Our target is a thioredoxin domain-containing protein from Pichia. The site we are interested in presents a hydrophobic patch of phenylalanine and isoleucine side chains, flanked by polar and charged residues from neighbouring helices and loops.

Here is the target sequence, which may be one domain of the protein: MAEVSVGSTIPDIPVYYLPPTVGDVCVYAPSKININELEHPTVVVVVPGAFTPTCSEKHVPGFLTTSAIGHLKDAGVKNLLILSTDSPFITRAWGENLSSGKKEILKELQDGYIKFVSDASAELLTKLGLVGEPNDLFAKYGLRGLRSALIIDSSGKVKYVGVEKVKGAVSDSGIEAVLDALKK

And here is our starting design, a 65-residue minibinder: GIDESKLPPEFRAFYREILAILDYNRELGDDAATRAFNRRIQRVLLRAHRRARRAAGDDSDDDDQ

Structure prediction before any mutation:
């Protein structure tokens, strides 16, 4: 059993991505992204589910401000990924919804700096040890990621792992913790 | 509202996934805030459906019994 820690590399297990709709153009075939092949540093924000209250109202919006994106770019971050076990169609729609009415953020989504990505099989998150404990909800709704944030440094190694230990809390996985970790 | 049988197959799966998310949210905590949040998601679903119908063409509104 693997578990992600500082100094690890991300496994060669792809996530899936649909780009946001631009005008009338809608891509319906998800593409594979190997996180190791992206430019780094990369911030990965893992959430238990798209279109859920805490993720949609507290956790992810903290990263989706002009200030947060500016600070991430100033720290050299090349990619911001929002990762869940929802299908790529759901993750795309969620990203568009959260970015709606935020012109600069929508541009970052359309340009691909911000990507909402899918680990629908939970294969990557299982390998990272970032899947919640089995329970009755998992039997009904599938495996869910643990609320967390990772920083992959410019060498492609994990620099930071912040996993939430309190249900519904946004602390070690929030934008402030990520920006603080980028300074060290 | 929307007759599921008239949706293109790919949007039918998306529609069902959204409905499952609404149920999941209610099971996490069924209070007024969660219900209000779910209503906003339902509006997102309706907007996505209208957009998909426009992209599929303007002759589909009449004759699909």
């Amino acid at each position: 059993m693997a578990e992600v820690s500082v100094g690890s590399t991300i496994p060669d297990i792809p996530v899936y991505y649909l780009p946001p709709t631009v005008g009338d153009v809608c891509v319906y075939a998800p593409s594979k992204i190997n996180i190791n092949e992206l430019e780094h540093p990369t911030v990965v924000v893992v959430v238990p589910g798209a279109f859920t209250p805490t993720c949609s109202e507290k956790h992810v919006p903290g990263f989706l401000t002009t200030s947060a994106i500016g600070h991430l770019k100033d720290a050299g971050v090349k990619n911001l990924l929002i990762l869940s076990t929802d299908s790529p169609f759901i993750t795309r729609a969620w990203g568009e919804n959260l970015s709606s009415g935020k012109k600069e953020i929508l541009k970052e989504l359309q340009d691909g700096y911000i990507k909402f990505v899918s680990d629908a099989s939970a294969e990557l998150l299982t390998k990272l040890g970032l899947v919640g404990e089995p329970n009755d909800l998992f039997a009904k709704y599938g495996l869910r990621g643990l609320r967390s944030a990772l920083i992959i440094d410019s060498s492609g190694k994990v620099k930071y792992v912040g996993v939430e230990k309190v249900k519904g809390a946004v602390s070690d996985s929030g934008i402030e913790a990520v920006l603080d970790a980028l300074k060290k | 509202g929307i007759d599921e049988s008239k949706l293109p197959p790919e949007f039918r799966a998306f529609y069902r996934e959204i409905l499952a998310i609404l149920d999941y949210n209610r099971e996490l905590g069924d209070d007024a805030a969660t219900r209000a949040f779910n209503r906003r998601i339902q509006r997102v679903l309706l907007r996505a459906h209208r957009r998909a119908r426009r992209a599929a063409g303007d002759d589909s509104d009449d004759d699909d019994q």

The binder faces the site with two helices. The first lies against the target's Phe89 and Ile90 and extends to its Tyr141, while the second covers the target's Phe51 and reaches its Glu57. All the structures and outcomes you will meet are predictions from a model, and none has been checked by experiment.

Every mutation is in the binder. Each variant is built on and compared with the best design so far, which we call the reference.

## Variant 1

We begin with Phe14 to Tyr, Asn25 to Ala and Glu27 to His. Together they are predicted to be severely damaging. No reliable binding pose emerges, so we can only reason from the reference. There, Phe14 rests on the target's Phe89, Ile90 and Ala93, and Glu27 forms a salt bridge with the target's Lys140. Asn25 hydrogen-bonds to the backbone of the target's Phe51, which an alanine side chain cannot do.

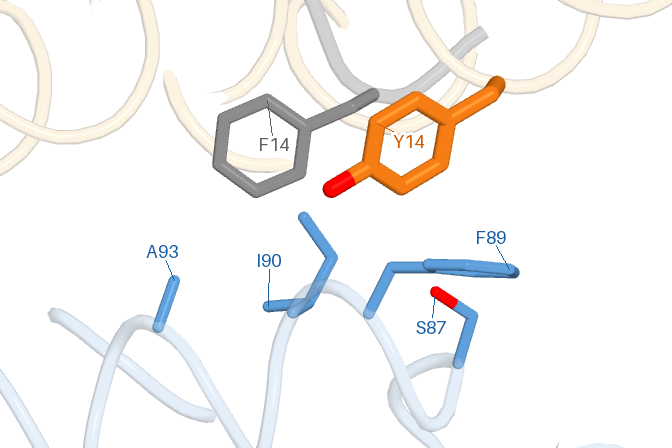
Phe14 to Tyr near the target's Phe89, Ile90 and Ala93, with the old side chain gray, the new one orange and target residues blue. Here and below, any dashes link polar atoms that lie close in one sampled model; the text follows the consensus of the predictions, so the two can differ.

## Variant 2

Ala20 to Asp, Glu27 to Ile and Ile41 to Asp are predicted to be very damaging, and the binder's placement becomes uncertain. Ala20 only grazes the target's Tyr141, and isoleucine at 27 cannot form a salt bridge. My main suspect is position 41, where a charge replaces a hydrophobic side chain lying on the target's Phe51.

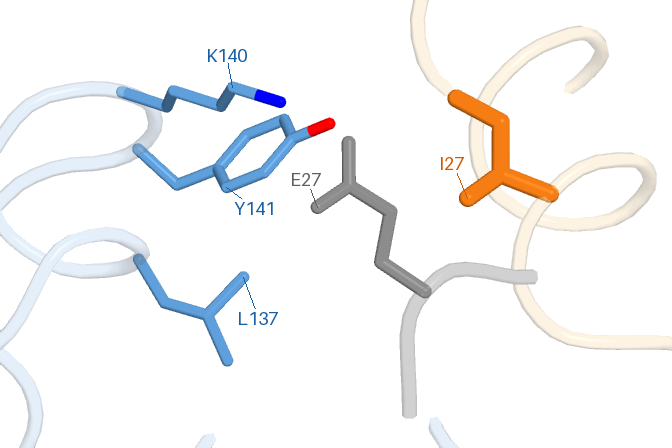
Glu27 to Ile, laid onto the reference pose, beside the target's Leu137, Lys140 and Tyr141.

## Variant 3

For Phe14 to Met, Asn25 to Ser and Val44 to Gln, the prediction is heavily damaging, with no dependable pose. Position 14 loses its ring, and serine may be too short for Asn25's hydrogen bond. Glutamine brings a polar group to where Val44 meets the target's Phe51 and Asn97. We cannot separate these effects.

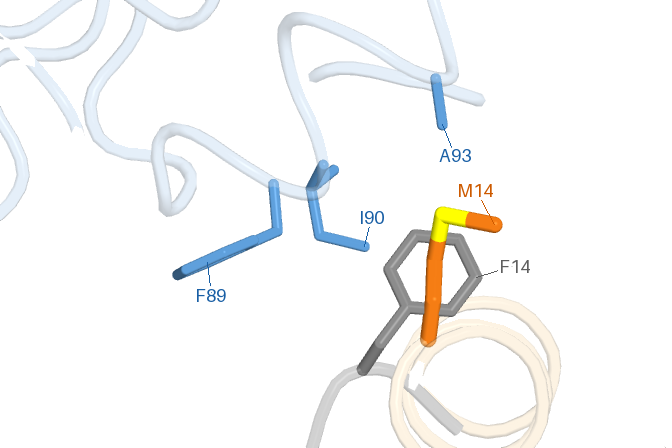
Phe14 to Met by the target's Phe89, Ile90 and Ala93.

## Variant 4

Now take Glu27 to Phe, Phe37 to Met and Ile41 to Met. This set is predicted to be badly damaging, and the model cannot settle on a complex. In the reference, Phe37 spans the target's Phe51, Thr52, Pro53, Ser56 and Glu57, and Ile41 shares that Phe51. Both replacements are hydrophobic, so shape may matter at one of these positions, although the new ring at 27 could also contribute.

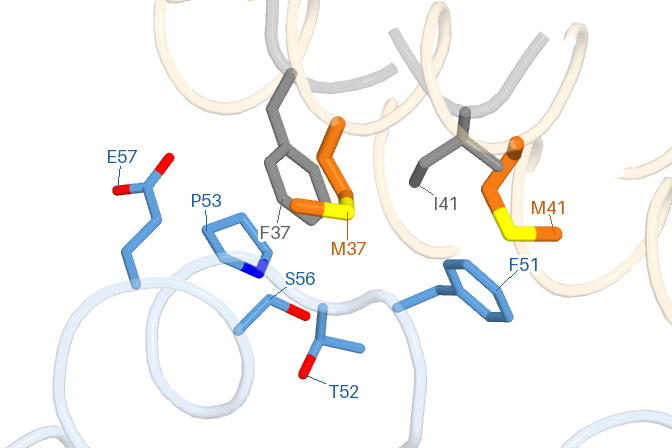
Phe37 to Met and Ile41 to Met around the target's Phe51, Thr52 and Pro53.

## Variant 5

Ala20 to Val, Asn25 to Lys and Arg51 to Tyr are predicted to be strongly damaging. There is no trustworthy pose to inspect. Ala20 and Arg51 hardly reach the target in the reference, so a plausible cause is the long, charged lysine taking the place of Asn25 against the target's backbone.

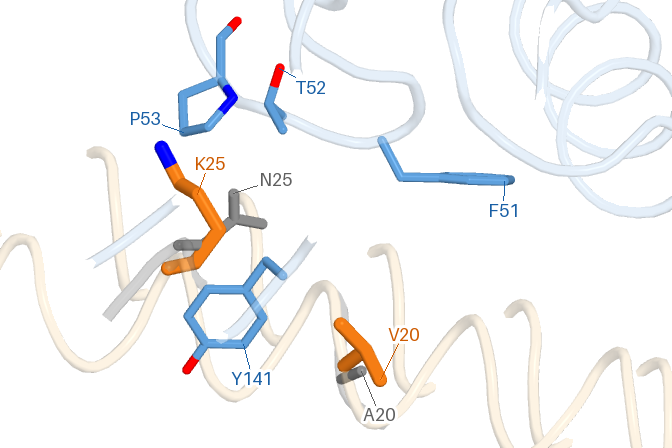
Asn25 to Lys and Ala20 to Val, laid onto the reference pose, with the target's Phe51, Thr52, Pro53 and Tyr141.

## Variant 6

Glu10 to Val, Glu17 to Gln and Arg51 to Trp are predicted to be advantageous, and this becomes our reference. Val10 sits on the target's Phe89, where glutamate had no lasting contact. Gln17 keeps the hydrogen bond to the target's Ser87. Trp51 lies across the target's Thr21, Asp24 and Cys26, a loop the arginine only brushed.

The surroundings adjust too: the binder's Phe11 and Leu45 join the target's Phe89 and Phe51 respectively, while the binder's Ile18 loses contact. Broader hydrophobic coverage could explain the gain, but no single mutation can claim it.

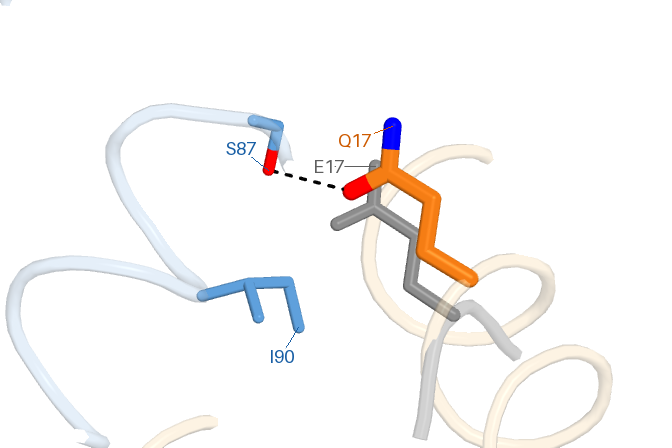
Glu17 to Gln beside the target's Ser87 and Ile90.

## Variant 7

With Phe11 to Asn, Ala20 to Leu and Tyr24 to His, we get a variant predicted to be highly damaging. Asn11 lets go of the target's Phe89. Tyr24 touched the target's Thr52, Leu137, Tyr141 and Arg144, but the smaller histidine keeps only Tyr141. Leu20 meets that tyrosine just as alanine did, so lost aromatic packing at 11 or 24 seems the likelier cause.

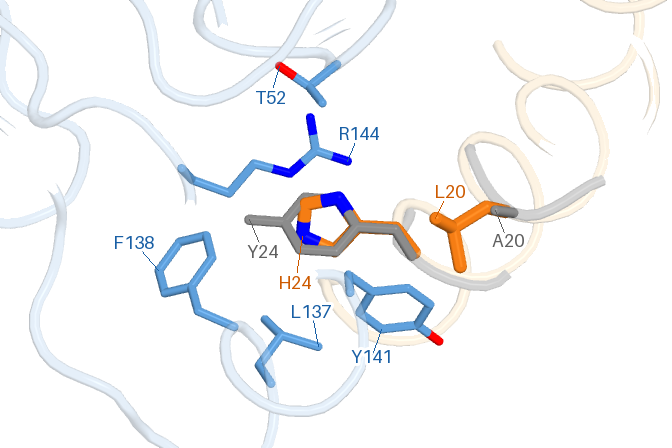
Tyr24 to His and Ala20 to Leu among the target's Thr52, Leu137, Tyr141 and Arg144.

## Variant 8

Gln17 to Phe, Phe37 to Tyr and Ile41 to Leu are predicted to be severely damaging, leaving no credible pose. Phenylalanine cannot hydrogen-bond to the target's Ser87. The other changes look conservative, but an added hydroxyl or a shifted branch might fit poorly around the target's Phe51.

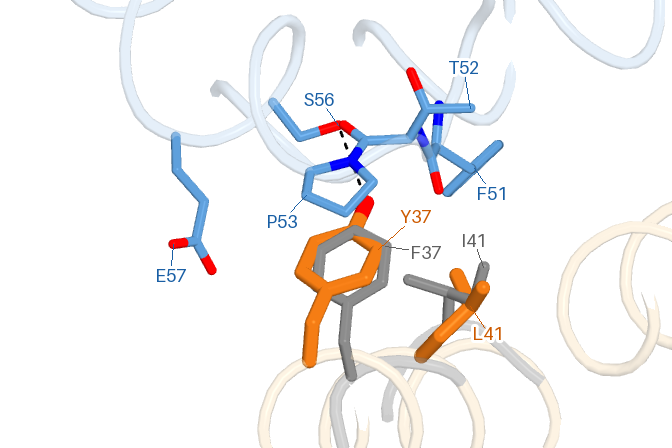
Phe37 to Tyr and Ile41 to Leu near the target's Phe51, Pro53 and Glu57.

## Variant 9

The combination of Tyr24 to His, Arg40 to Tyr and Leu45 to Gln is predicted to be very damaging, and the binding mode is unresolved. Besides shrinking the ring at 24, it removes Arg40's salt bridge with the target's Glu57 and puts a polar residue where Leu45 meets the target's Phe51. Each is a possible cost.

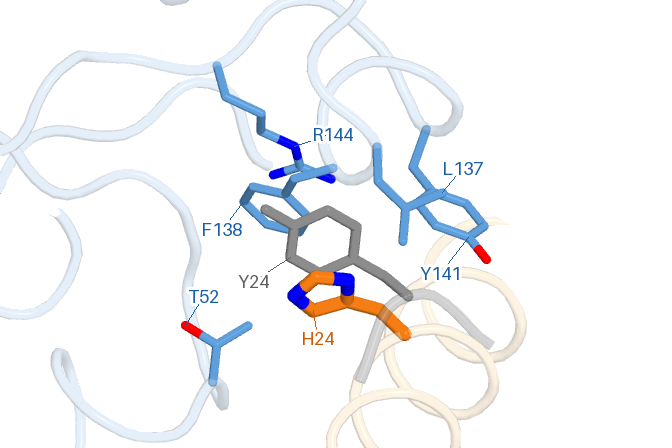
Tyr24 to His with the target's Thr52, Leu137, Tyr141 and Arg144.

## Variant 10

Next come Pro8 to Ser, Gln17 to Glu and His49 to Phe. They are predicted to be advantageous, and we carry them all forward. The restored Glu17 hydrogen-bonds to both the side chain and the backbone of the target's Ser87, which may outweigh having the target's negative Asp86 nearby. Positions 8 and 49 have no steady contact with the target before or after, so any contribution from them is probably indirect.

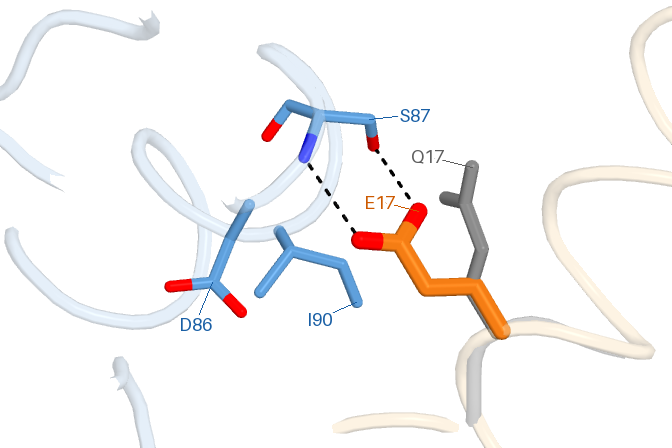
Gln17 to Glu next to the target's Asp86, Ser87 and Ile90.

## Variant 11

Ser5 to Ala, Arg43 to Pro and Trp51 to Arg are predicted to be advantageous, giving us a new reference. Arginine previously contributed little at 51. In this setting it hydrogen-bonds to the target's Thr21, rests against its Cys26 and forms a salt bridge with its Glu96, a pairing unavailable to tryptophan. The binder's Ala55 also reaches the target's Tyr28.

Positions 5 and 43 remain out of contact. Proline usually disturbs a helix, and the contacts do not explain why it is accepted here.

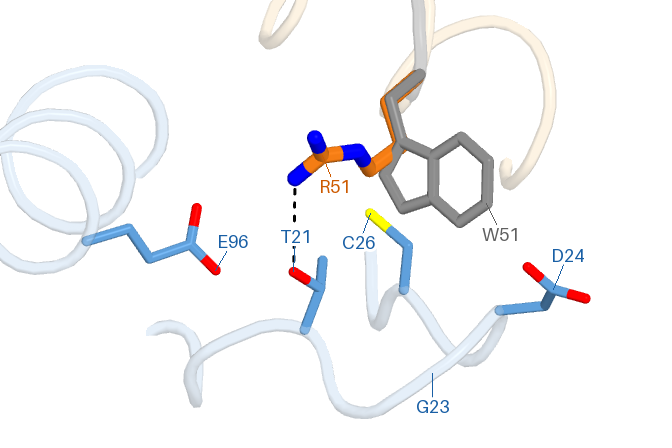
Trp51 to Arg among the target's Thr21, Asp24, Cys26 and Glu96.

## Variant 12

Lys6 to Glu, Asn25 to Gln and Val44 to Ile are predicted to be damaging. Gln25 retains the hydrogen bond to the backbone of the target's Phe51 but loses contact with its Thr52. Ile44 keeps valine's partners, and position 6 is away from the interface. This suggests that the length of the amide side chain at 25 matters.

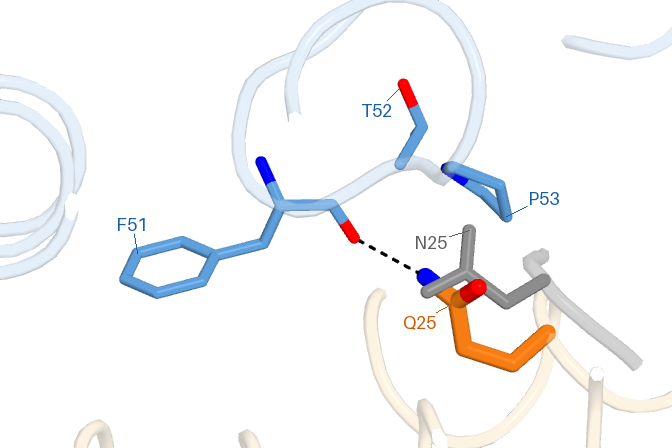
Asn25 to Gln along the target's Phe51, Thr52 and Pro53.

## Variant 13

For Phe11 to Val, Phe14 to Tyr and Val44 to Leu, the predicted effect is strongly damaging. Tyr14 stays on the target's Phe89 and Ile90. However, Val11 falls short of that Phe89, and Leu44 loses the target's Phe51, keeping only its Asn97. Poorer coverage of these target rings is a reasonable explanation.

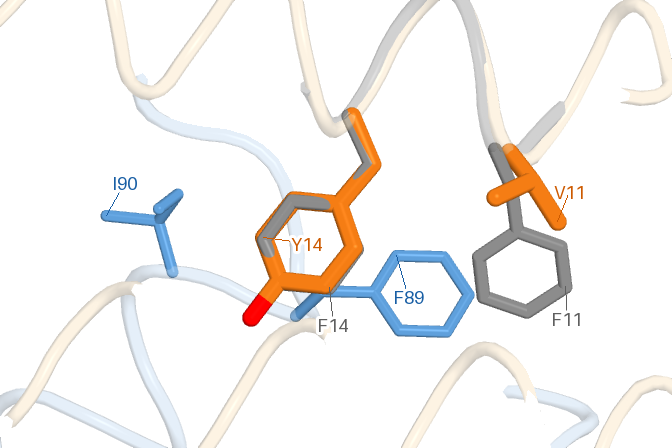
Phe14 to Tyr and Phe11 to Val by the target's Phe89 and Ile90.

## Variant 14

Glu27 to Gly, Gly29 to Lys and Val44 to Ile are predicted to be tolerated, with no real change, so the reference stays. Glycine gives up the salt bridge to the target's Lys140 and the hydrogen bond to its Tyr141. The binder's Asp23 now hydrogen-bonds to that tyrosine, perhaps compensating. Lys29 makes no stable contact, and Ile44 packs as valine did, which shifts suspicion in variant 12 further toward Gln25.

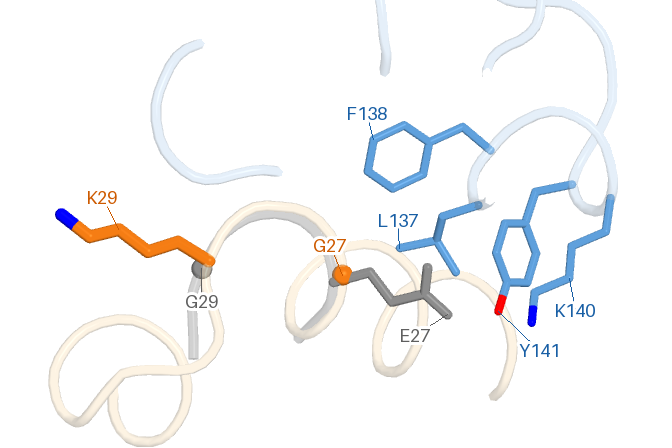
Glu27 to Gly and Gly29 to Lys near the target's Leu137, Lys140 and Tyr141.

## Variant 15

Asp23 to Ile, Tyr24 to Glu and Asn25 to Ser are predicted to be heavily damaging. Ile23 scarcely reaches the target's Tyr141, and Ser25 loses both the backbone hydrogen bond and the contact with the target's Thr52. Glu24 gains a salt bridge with the target's Arg144 but leaves its Thr52 and Leu137. The new charge pair apparently cannot repay all those losses.

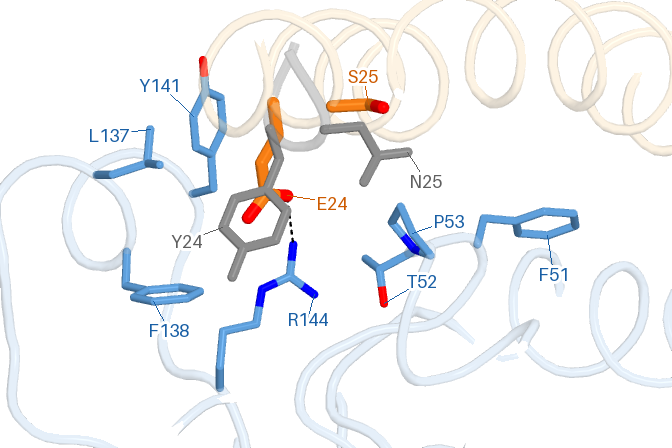
Tyr24 to Glu and Asn25 to Ser with the target's Phe51, Thr52, Tyr141 and Arg144.

## Variant 16

Consider Ile21 to Glu, Glu27 to Leu and Leu28 to Ile. The predicted result is severely damaging, with no convincing pose. We have seen that Glu27 can be spared, and Leu28 only skims the target's Pro53. That points toward position 21, where a charge replaces hydrophobic packing against the target's Ile90.

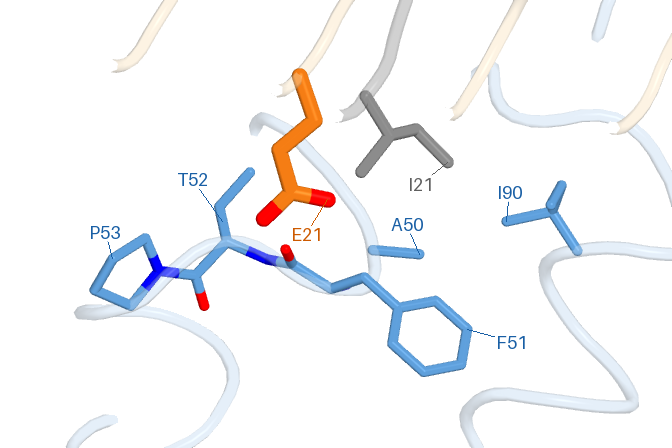
Ile21 to Glu, laid onto the reference pose, near the target's Phe51 and Ile90.

## Variant 17

Phe14 to Tyr, Glu27 to Gln and Phe37 to Met are predicted to be tolerated, leaving the reference in place. Tyr14 preserves the old ring's contacts, and Gln27 stays against the target's Leu137 and Tyr141 without the salt bridge. Met37 loses the target's Ser56 and Glu57 but still covers its Phe51, Thr52 and Pro53. Tyr14 and Met37 also appeared in damaging variants, so their companions there may have been responsible, though some were made on an earlier reference.

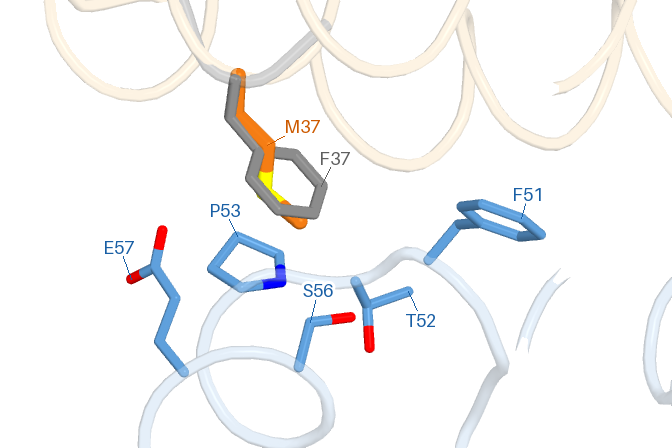
Phe37 to Met over the target's Phe51, Thr52, Pro53, Ser56 and Glu57.

## Variant 18

Glu27 to Gly, Ala33 to Lys and Leu45 to Val are predicted to be tolerated, making little difference, and we do not adopt them. Position 27 loses its contacts, while the binder's Asp23 again hydrogen-bonds to the target's Tyr141. Lys33 stays clear of the target. Val45 still touches the target's Phe51, so a smaller hydrophobic residue seems sufficient there.

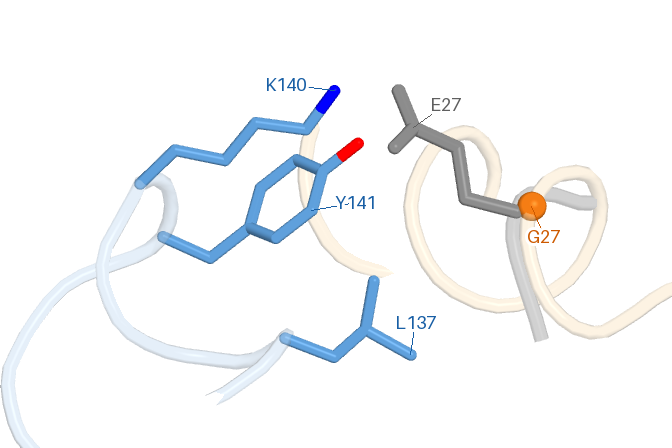
Glu27 to Gly beside the target's Leu137, Lys140 and Tyr141.

## What this target wants

The best design overall is variant 11: GIDEAKLSPVFRAFYREILAILDYNRELGDDAATRAFNRRIQPVLLRAFRRARRAAGDDSDDDDQ

It is predicted to be far better than the start, with a confidently modelled interface. Because positions 17 and 51 have reverted, its net mutations are Ser5 to Ala, Pro8 to Ser, Glu10 to Val, Arg43 to Pro and His49 to Phe. Of these, only Val10 makes steady contact with the target.

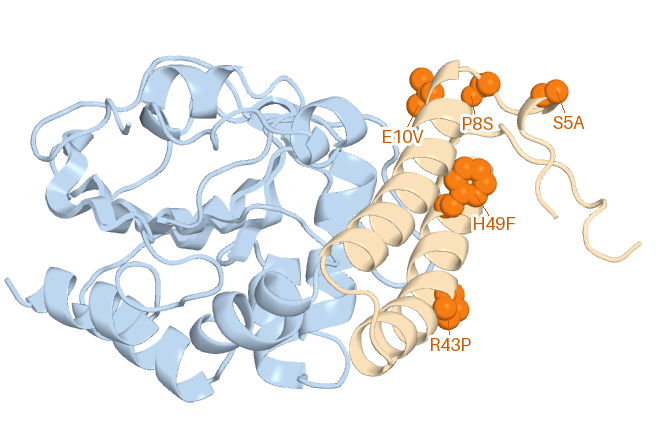
The final complex, with the target pale blue, the binder pale orange and side chains that differ from the start as orange spheres.

Since mutations always come in groups, our lessons are inferences. The predictions favor hydrophobic cover for the target's Phe89 and Ile90, from the binder's Val10, Phe11, Ile21 and an aromatic ring at 14. They favor the same around the target's Phe51: Phe or Met at binder position 37, Ile at 41, Val or Ile at 44, and Leu or Val at 45.

They also favor keeping the binder's Tyr24 for its broad packing and Asn25 for its short reach to the target's backbone, as every variant altering either is predicted to be damaging. At the edges, the preferred design pairs its Glu17, Arg40 and Arg51 with the target's Ser87, Glu57 and Glu96 respectively, whereas Glu27's salt bridge appears dispensable.

What the predictions argue against is putting polar or charged groups at binder positions 21, 41 and 44, shrinking the rings at 11 and 24, and assuming that one hydrophobic shape can always stand in for another.